# Designing a minibinder for a Pseudomonas DUF5629 domain-containing protein

Target, a DUF5629 domain-containing protein from Pseudomonas: MSPTPNSLIEALQTADMLEIDGLHAWQFSLDNDLLAQVSAGSAAANSNDQIVLRIECIDGRDHRKWQFSLAAVMAARFDAQSDSWHLADGEQQHQIQCFAAISGSNDDEADTSHEA

Starting minibinder: SPPPKVYKVDIKIKNPKLDKPPDVEVDVKAPGVTVKVAVKQDKKKKTITVIVKVGKSVKPIEVKVDKKGPKTVTMESEIDGKPVEVEITVKLN

Modelled complex:
Amino acid sequence: MSPTPNSLIEALQTADMLEIDGLHAWQFSLDNDLLAQVSAGSAAANSNDQIVLRIECIDGRDHRKWQFSLAAVMAARFDAQSDSWHLADGEQQHQIQCFAAISGSNDDEADTSHEA
Amino acid sequence: SPPPKVYKVDIKIKNPKLDKPPDVEVDVKAPGVTVKVAVKQDKKKKTITVIVKVGKSVKPIEVKVDKKGPKTVTMESEIDGKPVEVEITVKLN
Repeated sequence: MSPTPNSLIEALQTADMLEIDGLHAWQFSLDNDLLAQVSAGSAAANSNDQIVLRIECIDGRDHRKWQFSLAAVMAARFDAQSDSWHLADGEQQHQIQCFAAISGSNDDEADTSHEA
Repeated sequence: SPPPKVYKVDIKIKNPKLDKPPDVEVDVKAPGVTVKVAVKQDKKKKTITVIVKVGKSVKPIEVKVDKKGPKTVTMESEIDGKPVEVEITVKLN
């Protein structure tokens, strides 16, 4: 396994948080159903134009939204210097940085004693 | 009525070497709530930014790697439609 993701899709599937153009996204969604269709070879002919990634930020009172097609996400390039992915929204370039989140708790994990 | 819920989150950043991802421990005093924490580094500013997400609220907390004392900040969020207060303490070891 490569130590870095081979694609933005791979990075998004393991990411819990992301930034776009320096803004912290509170939510993003990846169309896993479309991705599964593409992987299985059953995707529609126009699947490259379908939106696969949606990103939302709350910047003060403004809701900012981005949408990226499958083609745009597949063409994204990783820039090791900035540790980020560069992709285009038609004429505009955007920078996405993905983070794996750490969840913590002071409680023990649930006991697996359901068999008893 | 019960008192307002105050969530306490302790974040320890161990061995904050800017040449690799830091070791991070997160301790949450709040059953039933997920607190998500990510970190990023800025080698030029010699800082680590801890990004804390609770519900829809996201709070970035910047600390300098040469400042060892704890930094405490408060953020507000909403869980199950009720406002909550989250007290976050970040400490570098």

All structures and outcomes here are computed predictions, untested by experiment.

## Variant 1: D27Q+V39L+K40F

Problem: Binder D27, on strand 2, rests against target N106. On binder strand 3, V39 grazes target F99, while K40 lies against that ring and forms a salt bridge with target E19. Is D27Q+V39L+K40F predicted to bind more strongly, more weakly or the same?

Solution: More weakly, by prediction, so the starting design remains the parent sequence. The variant cannot be placed reliably on the target. Phenylalanine cannot form the salt bridge, a plausible cost, though any of the mutations could contribute.

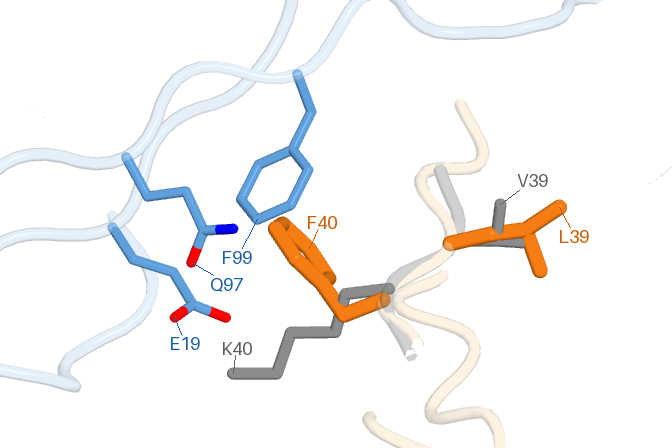
K40F+V39L laid onto the parent's pose near target E19, Q97 and F99, with old side chains grey, new ones orange and target residues blue. The close-ups each come from a single predicted structure, whose polar contacts are dashed; the description keeps to bonds found in a majority of the models.

## Variant 2: V35E

Problem: Binder V35, on strand 3, only brushes target I102, S103 and G104. Does V35E make the binder hold the target better?

Solution: No, predicted binding stays about the same, and V35 is kept. The glutamate lies against target G104 and hydrogen-bonds to its backbone. The binder also shifts, trading contacts around target W26 and losing one with target F99, so gains and losses may cancel.

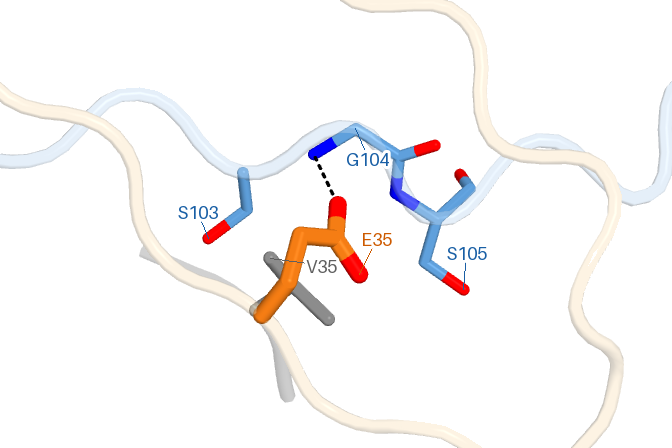
V35E beside target S103, G104 and S105.

## Variant 3: D27N

Problem: D27N removes the charge from binder D27, which meets target N106. Would you tag this variant better, worse or a tie?

Solution: A predicted tie, leaving the parent sequence unchanged. The asparagine makes no lasting target contact, suggesting that neither the aspartate's charge nor its contact matters much.

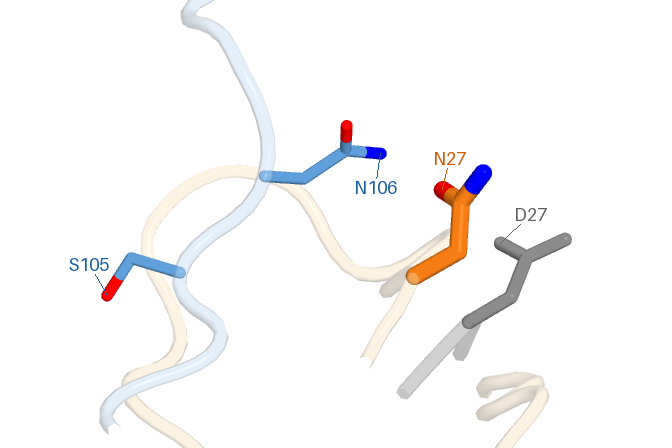
D27N with target S105 and N106.

## Variant 4: V26I

Problem: Binder V26, on strand 2, sits against target G104. Does lengthening it by one carbon, with V26I, favour binding or disfavour it?

Solution: It favours predicted binding, and V26I enters the parent sequence. Isoleucine reaches target I102 as well as G104. Binder V28 and P31 now meet target N106, with V28 adding a backbone hydrogen bond. The extra hydrophobic contact probably helps settle this edge of the binder along the target strand.

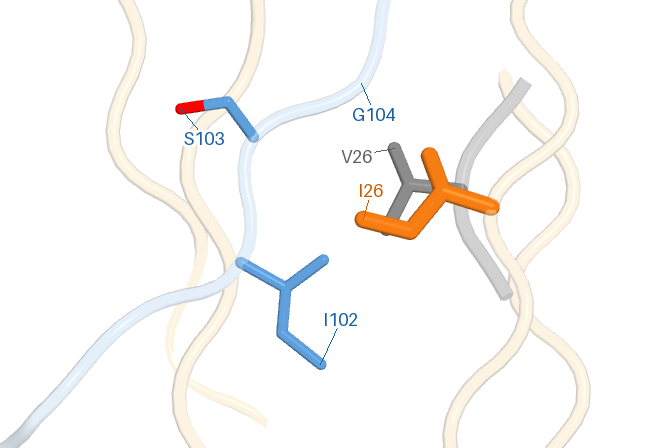
V26I alongside target I102, S103 and G104.

## Variant 5: V50P+S57N+V58I

Problem: Binder V50 on strand 4 and S57 on strand 5 have no consistent target contact, while binder V58 touches target H24. Should V50P+S57N+V58I be avoided?

Solution: No, it greatly boosts predicted binding, and all three mutations join the parent sequence. Binder I58 contacts target H24, W26 and D59, with a backbone hydrogen bond to D59. Binder N57 skims target D59 and G60, while the proline stays off the interface. Binder K36, A38 and K53 also gain contact with target W26, although a few contacts elsewhere lapse. Better burial of that tryptophan may explain the gain, but no single mutation can take the credit.

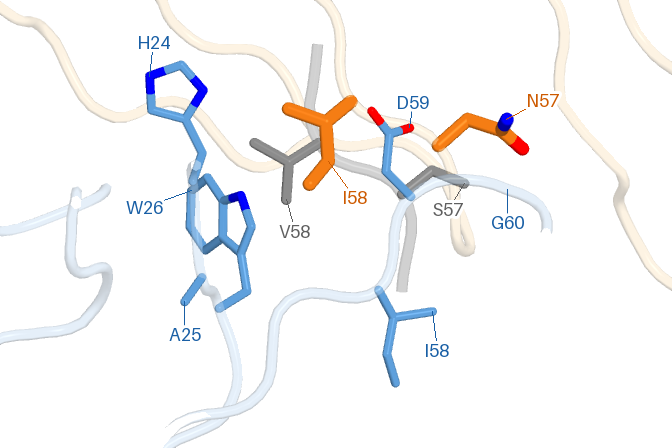
V58I+S57N with target H24, W26, I58, D59 and G60.

## Variant 6: K29Q+V35R+I51K

Problem: The backbones of binder loop residue K29 and strand residue V35 hydrogen-bond to target N106 and G104, respectively. Binder I51, on strand 4, covers target M17 and H24. Does K29Q+V35R+I51K retain less affinity than the parent sequence?

Solution: Yes, it is predicted to retain far less, and is dropped. No dependable bound arrangement emerges, so contacts cannot explain why. Replacing two hydrophobic side chains with long, charged ones may be responsible.

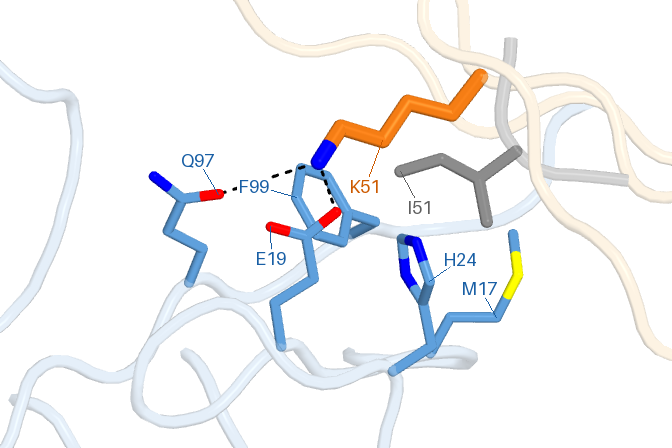
I51K near target M17, E19, H24, Q97 and F99.

## Variant 7: V28L+V37F+V39A

Problem: Binder V28, on strand 2, lies along target G104, S105 and N106. On binder strand 3, V37 pairs backbones with target I102, and V39 grazes target F99. Where does V28L+V37F+V39A belong: stronger binder, weaker binder or no change?

Solution: It is a much weaker binder in the prediction, and is set aside. Its position on the target is uncertain. The bulkier leucine and phenylalanine might obstruct the close approach that backbone pairing needs, but their effects are not separated.

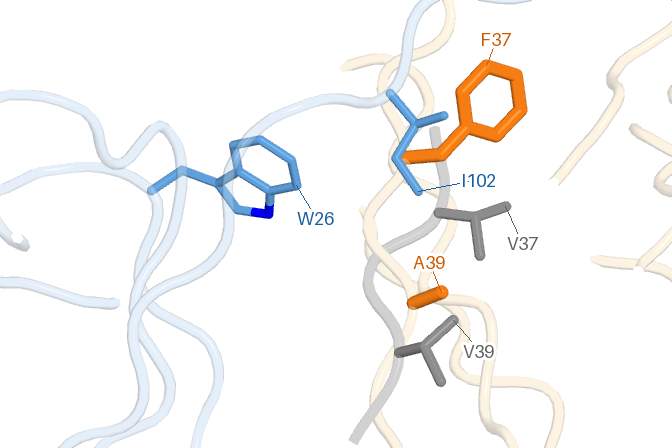
V37F+V39A with target W26 and I102.

## Variant 8: V28A

Problem: Besides touching target G104 through N106, binder V28 makes a backbone hydrogen bond to N106. Does trimming it with V28A improve binding?

Solution: No, the variant is predicted to bind worse, so V28 stays. Alanine only brushes target S105 and N106, and binder P31 loses its hold on N106. Valine's branches seem to help seat this segment against the target loop.

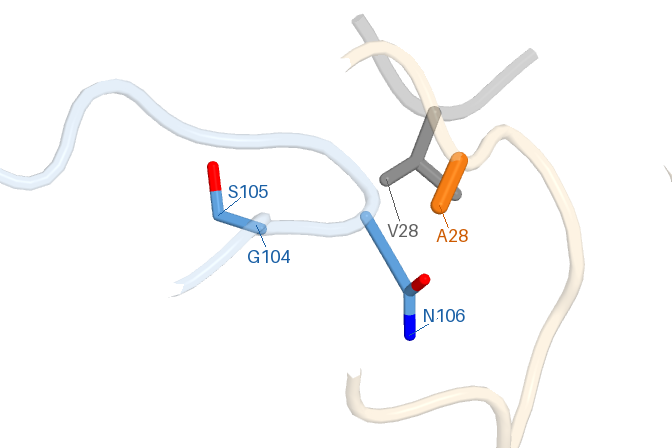
V28A beside target G104, S105 and N106.

## Variant 9: I26V+K29P+V39L

Problem: Binder I26 spans target I102, S103 and G104. The backbone of binder K29 bonds to target N106, and binder V39 skims target F99. Is I26V+K29P+V39L better, worse or a tie?

Solution: Far worse, as computed, and the parent sequence stands. The proline keeps the backbone bond and the leucine still skims F99, but the valine reaches only target G104. The contacts that binder V28 and P31 gained with target N106 in variant 4 disappear. That points towards I26V without clearing the other mutations.

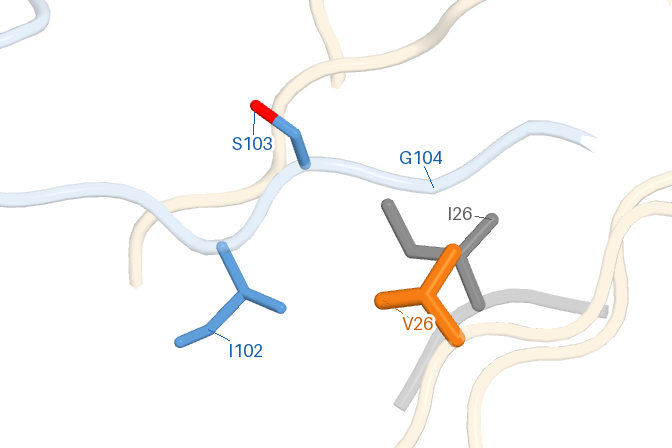
I26V with target I102, S103 and G104.

## Variant 10: P31G

Problem: Binder P31, in the loop after strand 2, nestles against target N106, D108 and E109. Does P31G favour binding or disfavour it?

Solution: It strongly disfavours modelled binding, so P31 is kept. Glycine retains only a faint contact with target N106, and contacts rearrange as far away as target W26. Proline probably supplies both a packing surface and loop stiffness, which glycine lacks.

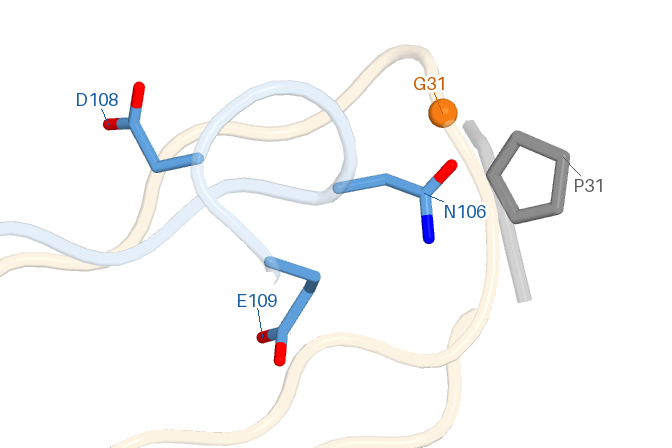
P31G near target N106, D108 and E109.

## Variant 11: A38S

Problem: Binder A38, on strand 3, sits among target M17, W26 and F99. Should A38S, which adds a hydroxyl, be avoided?

Solution: Yes, predicted binding drops sharply, and A38 stays. Serine hydrogen-bonds to the backbone of target A100 and still meets M17 and F99, but leaves W26. Binder K56 and I58 lose contacts too. A polar group seems poorly suited to this hydrophobic patch, even with a bonding partner.

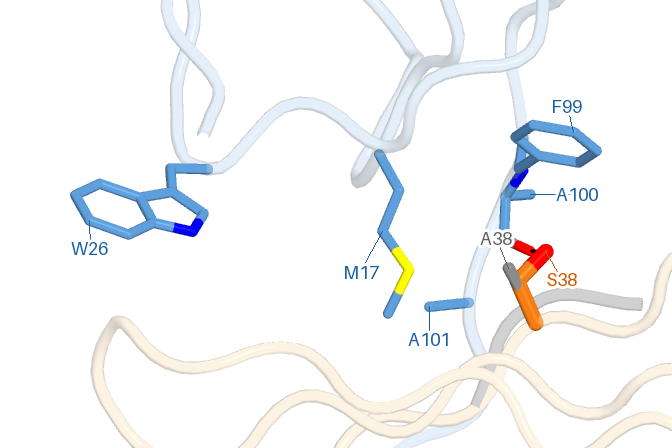
A38S among target M17, W26, F99, A100 and A101.

## Variant 12: V39I+K56E+I58V

Problem: Binder V39 grazes target F99. Binder loop residue K56 touches target I58 and pairs backbones with target G60, while the binder's own I58 meets target H24, W26 and D59. Does V39I+K56E+I58V retain less affinity than the parent sequence?

Solution: Yes, its expected affinity is far lower, and it is discarded. Binder position 39 behaves as before, but positions 56 and 58 disengage. Binder K59 gains a salt bridge with target D59, apparently too little to compensate. The new glutamate may be repelled by that aspartate, and valine may be too short to anchor the strand.

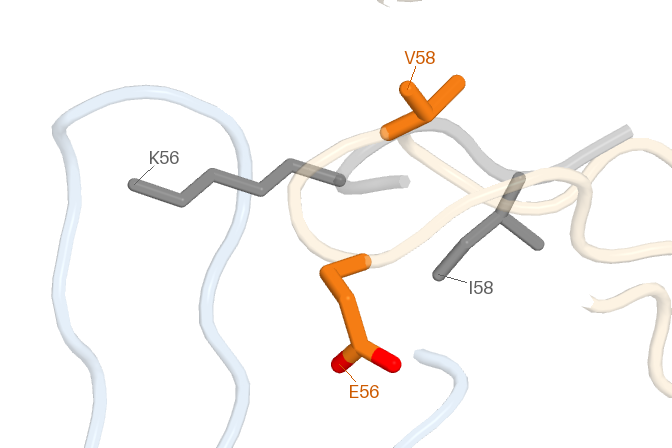
I58V+K56E, with the parent binder laid onto the variant's pose.

## Variant 13: I51K

Problem: Binder I51 offers a hydrophobic surface to target M17 and H24. Does I51K alone give a stronger binder, a weaker binder or no change?

Solution: A far weaker binder is predicted, so I51 remains. Locally the lysine looks attractive: it touches target M17, H24 and F99, forms a salt bridge with E19 and hydrogen-bonds to H24. However, binder K36, A38 and K53 all lose target W26. That loss, perhaps with the cost of partly burying a charge, appears to outweigh the new bonds.

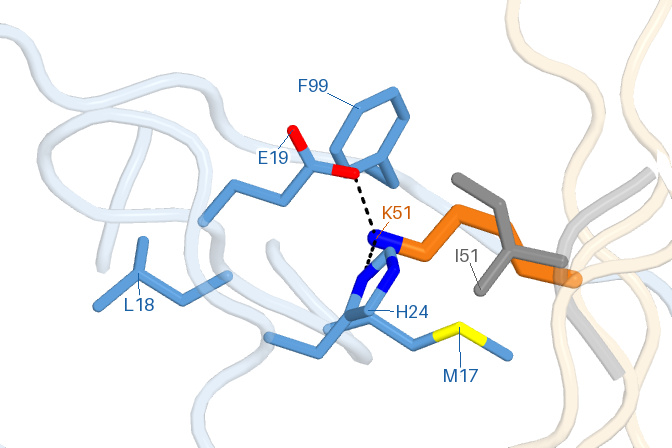
I51K with target M17, L18, E19, H24 and F99.

## Variant 14: I26D

Problem: Binder I26 lies across target I102, S103 and G104. Does placing an acid there, with I26D, make binding better?

Solution: No, computed binding is much worse, and the mutation is dropped. Aspartate finds no stable partner, and binder V28 lets go of target S105 and N106. A carboxylate probably prefers water to this uncharged surface, loosening the neighbouring segment as well.

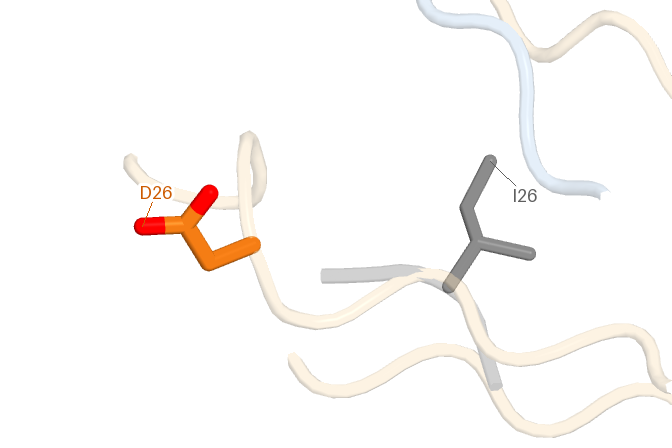
I26D, with the parent binder superimposed on the variant's pose.

## Variant 15: N57G

Problem: Binder N57, on strand 5, makes only glancing contact with target D59 and G60. Which tag fits N57G: better, worse or tie?

Solution: Worse, by a wide predicted margin, so N57 is retained. The binder shifts, leaving the glycine just brushing target W26 while binder K36, A38 and K53 come off that ring. Asparagine's slight contacts hardly explain so large an effect. Glycine may instead make the strand too flexible.

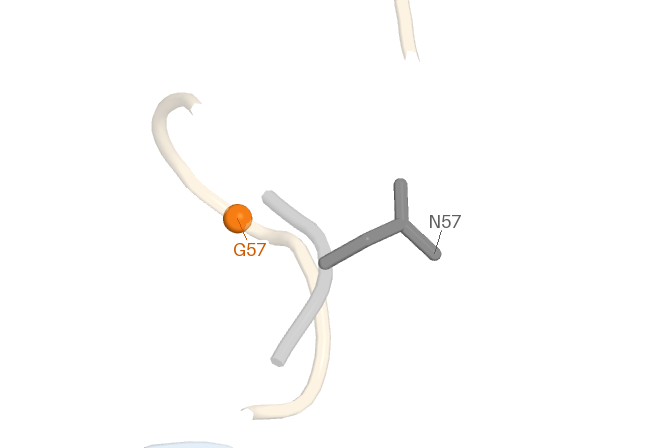
N57G, with the parent binder placed onto the variant's pose.

## Variant 16: I26T

Problem: I26T replaces the binder isoleucine facing target I102, S103 and G104 with a smaller, polar side chain that is still branched. Does this favour binding or disfavour it?

Solution: It heavily disfavours predicted binding, and I26 stays. Threonine keeps target I102 but loses S103 and G104. Together with the valine and aspartate results, this suggests that the position needs both reach and hydrophobicity.

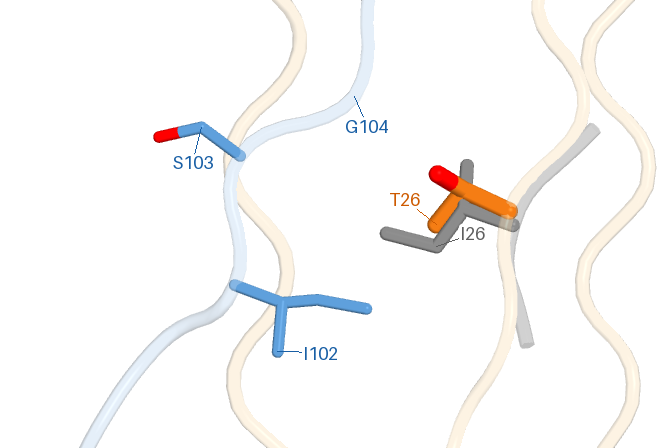
I26T beside target I102, S103 and G104.

## Variant 17: V35F+V37I+K56L

Problem: Binder V35, V37 and K56 pair backbones with target G104, I102 and G60, respectively, and the lysine also touches target I58. Should V35F+V37I+K56L be avoided?

Solution: Yes, modelled binding falls steeply, and the parent sequence is unchanged. Binder I37 preserves its backbone bond, but F35 and L56 have no persistent target contact. Binder V28 and P31 also lose packing against target N106. The new side chains may disturb backbone alignment, though the blame cannot be divided.

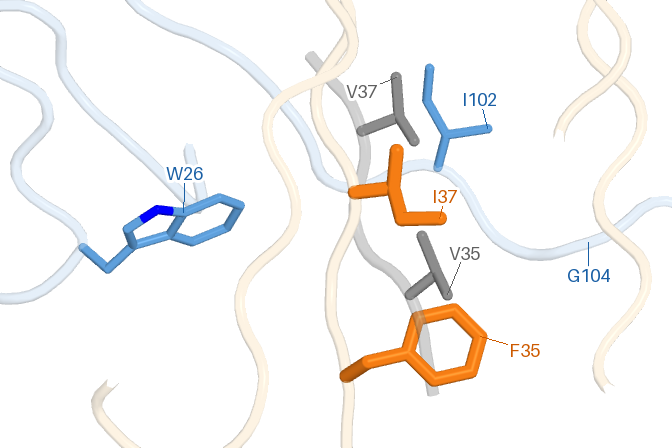
V37I+V35F with target W26, I102 and G104.

## Variant 18: P31H+K36R+V39F

Problem: Binder P31 meets target N106, D108 and E109. On binder strand 3, K36 rests on target W26 and V39 skims target F99. Does P31H+K36R+V39F retain less affinity than the parent sequence?

Solution: Yes, much less is predicted, and it is not adopted. Arginine still contacts target W26 and phenylalanine remains peripheral, but histidine only grazes target N106. Binder K56 and I58 also lose contacts. Removing the proline is a plausible cause, given variant 10, although it is not isolated here.

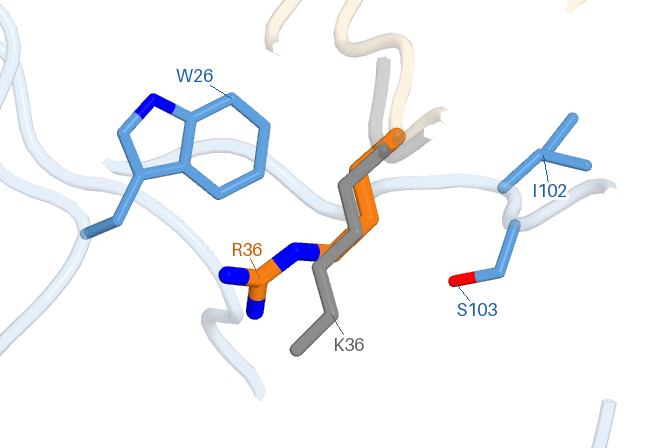
K36R near target W26, I102 and S103.

## What this target wants from a binder

The best design is variant 5, which carries V26I+V50P+S57N+V58I and is predicted, with a confident interface, to bind far better than the start.

Final sequence: SPPPKVYKVDIKIKNPKLDKPPDVEIDVKAPGVTVKVAVKQDKKKKTITPIVKVGKNIKPIEVKVDKKGPKTVTMESEIDGKPVEVEITVKLN

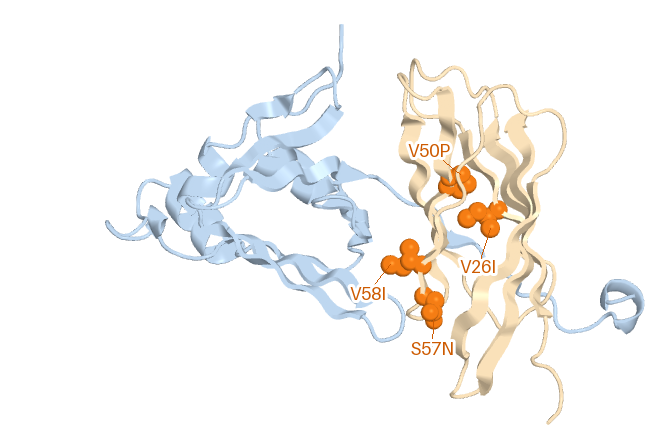
The final complex, with the target pale blue, the binder pale orange and side chains that differ from the start as orange spheres.

The predictions favour a binder that closely follows target I102 through E109. Binder V28, K29, V35 and V37 supply backbone hydrogen bonds there, while V24, I26, V28 and P31 supply packing. Binder position 26 does best with isoleucine's hydrophobic reach, position 28 prefers valine to alanine, and position 31 prefers rigid proline to glycine.

They also favour covering target M17, H24, W26 and F99, using a small nonpolar residue at binder position 38 and isoleucines at 51 and 58. Binder K36 and K53 lie against target W26, binder K40 pairs with target E19, and the backbone of binder K56 holds target G60. The side-chain preferences at binder positions 36, 40, 56 and 58 are less certain, since these change only alongside other mutations, and position 53 is never varied.

Predicted binding suffers with polar or charged residues at binder positions 26, 38 and 51, with glycine at 31 or 57, and with combinations that put phenylalanine into strand 3. A new hydrogen bond or salt bridge appears to be a poor trade when it costs packing around target W26.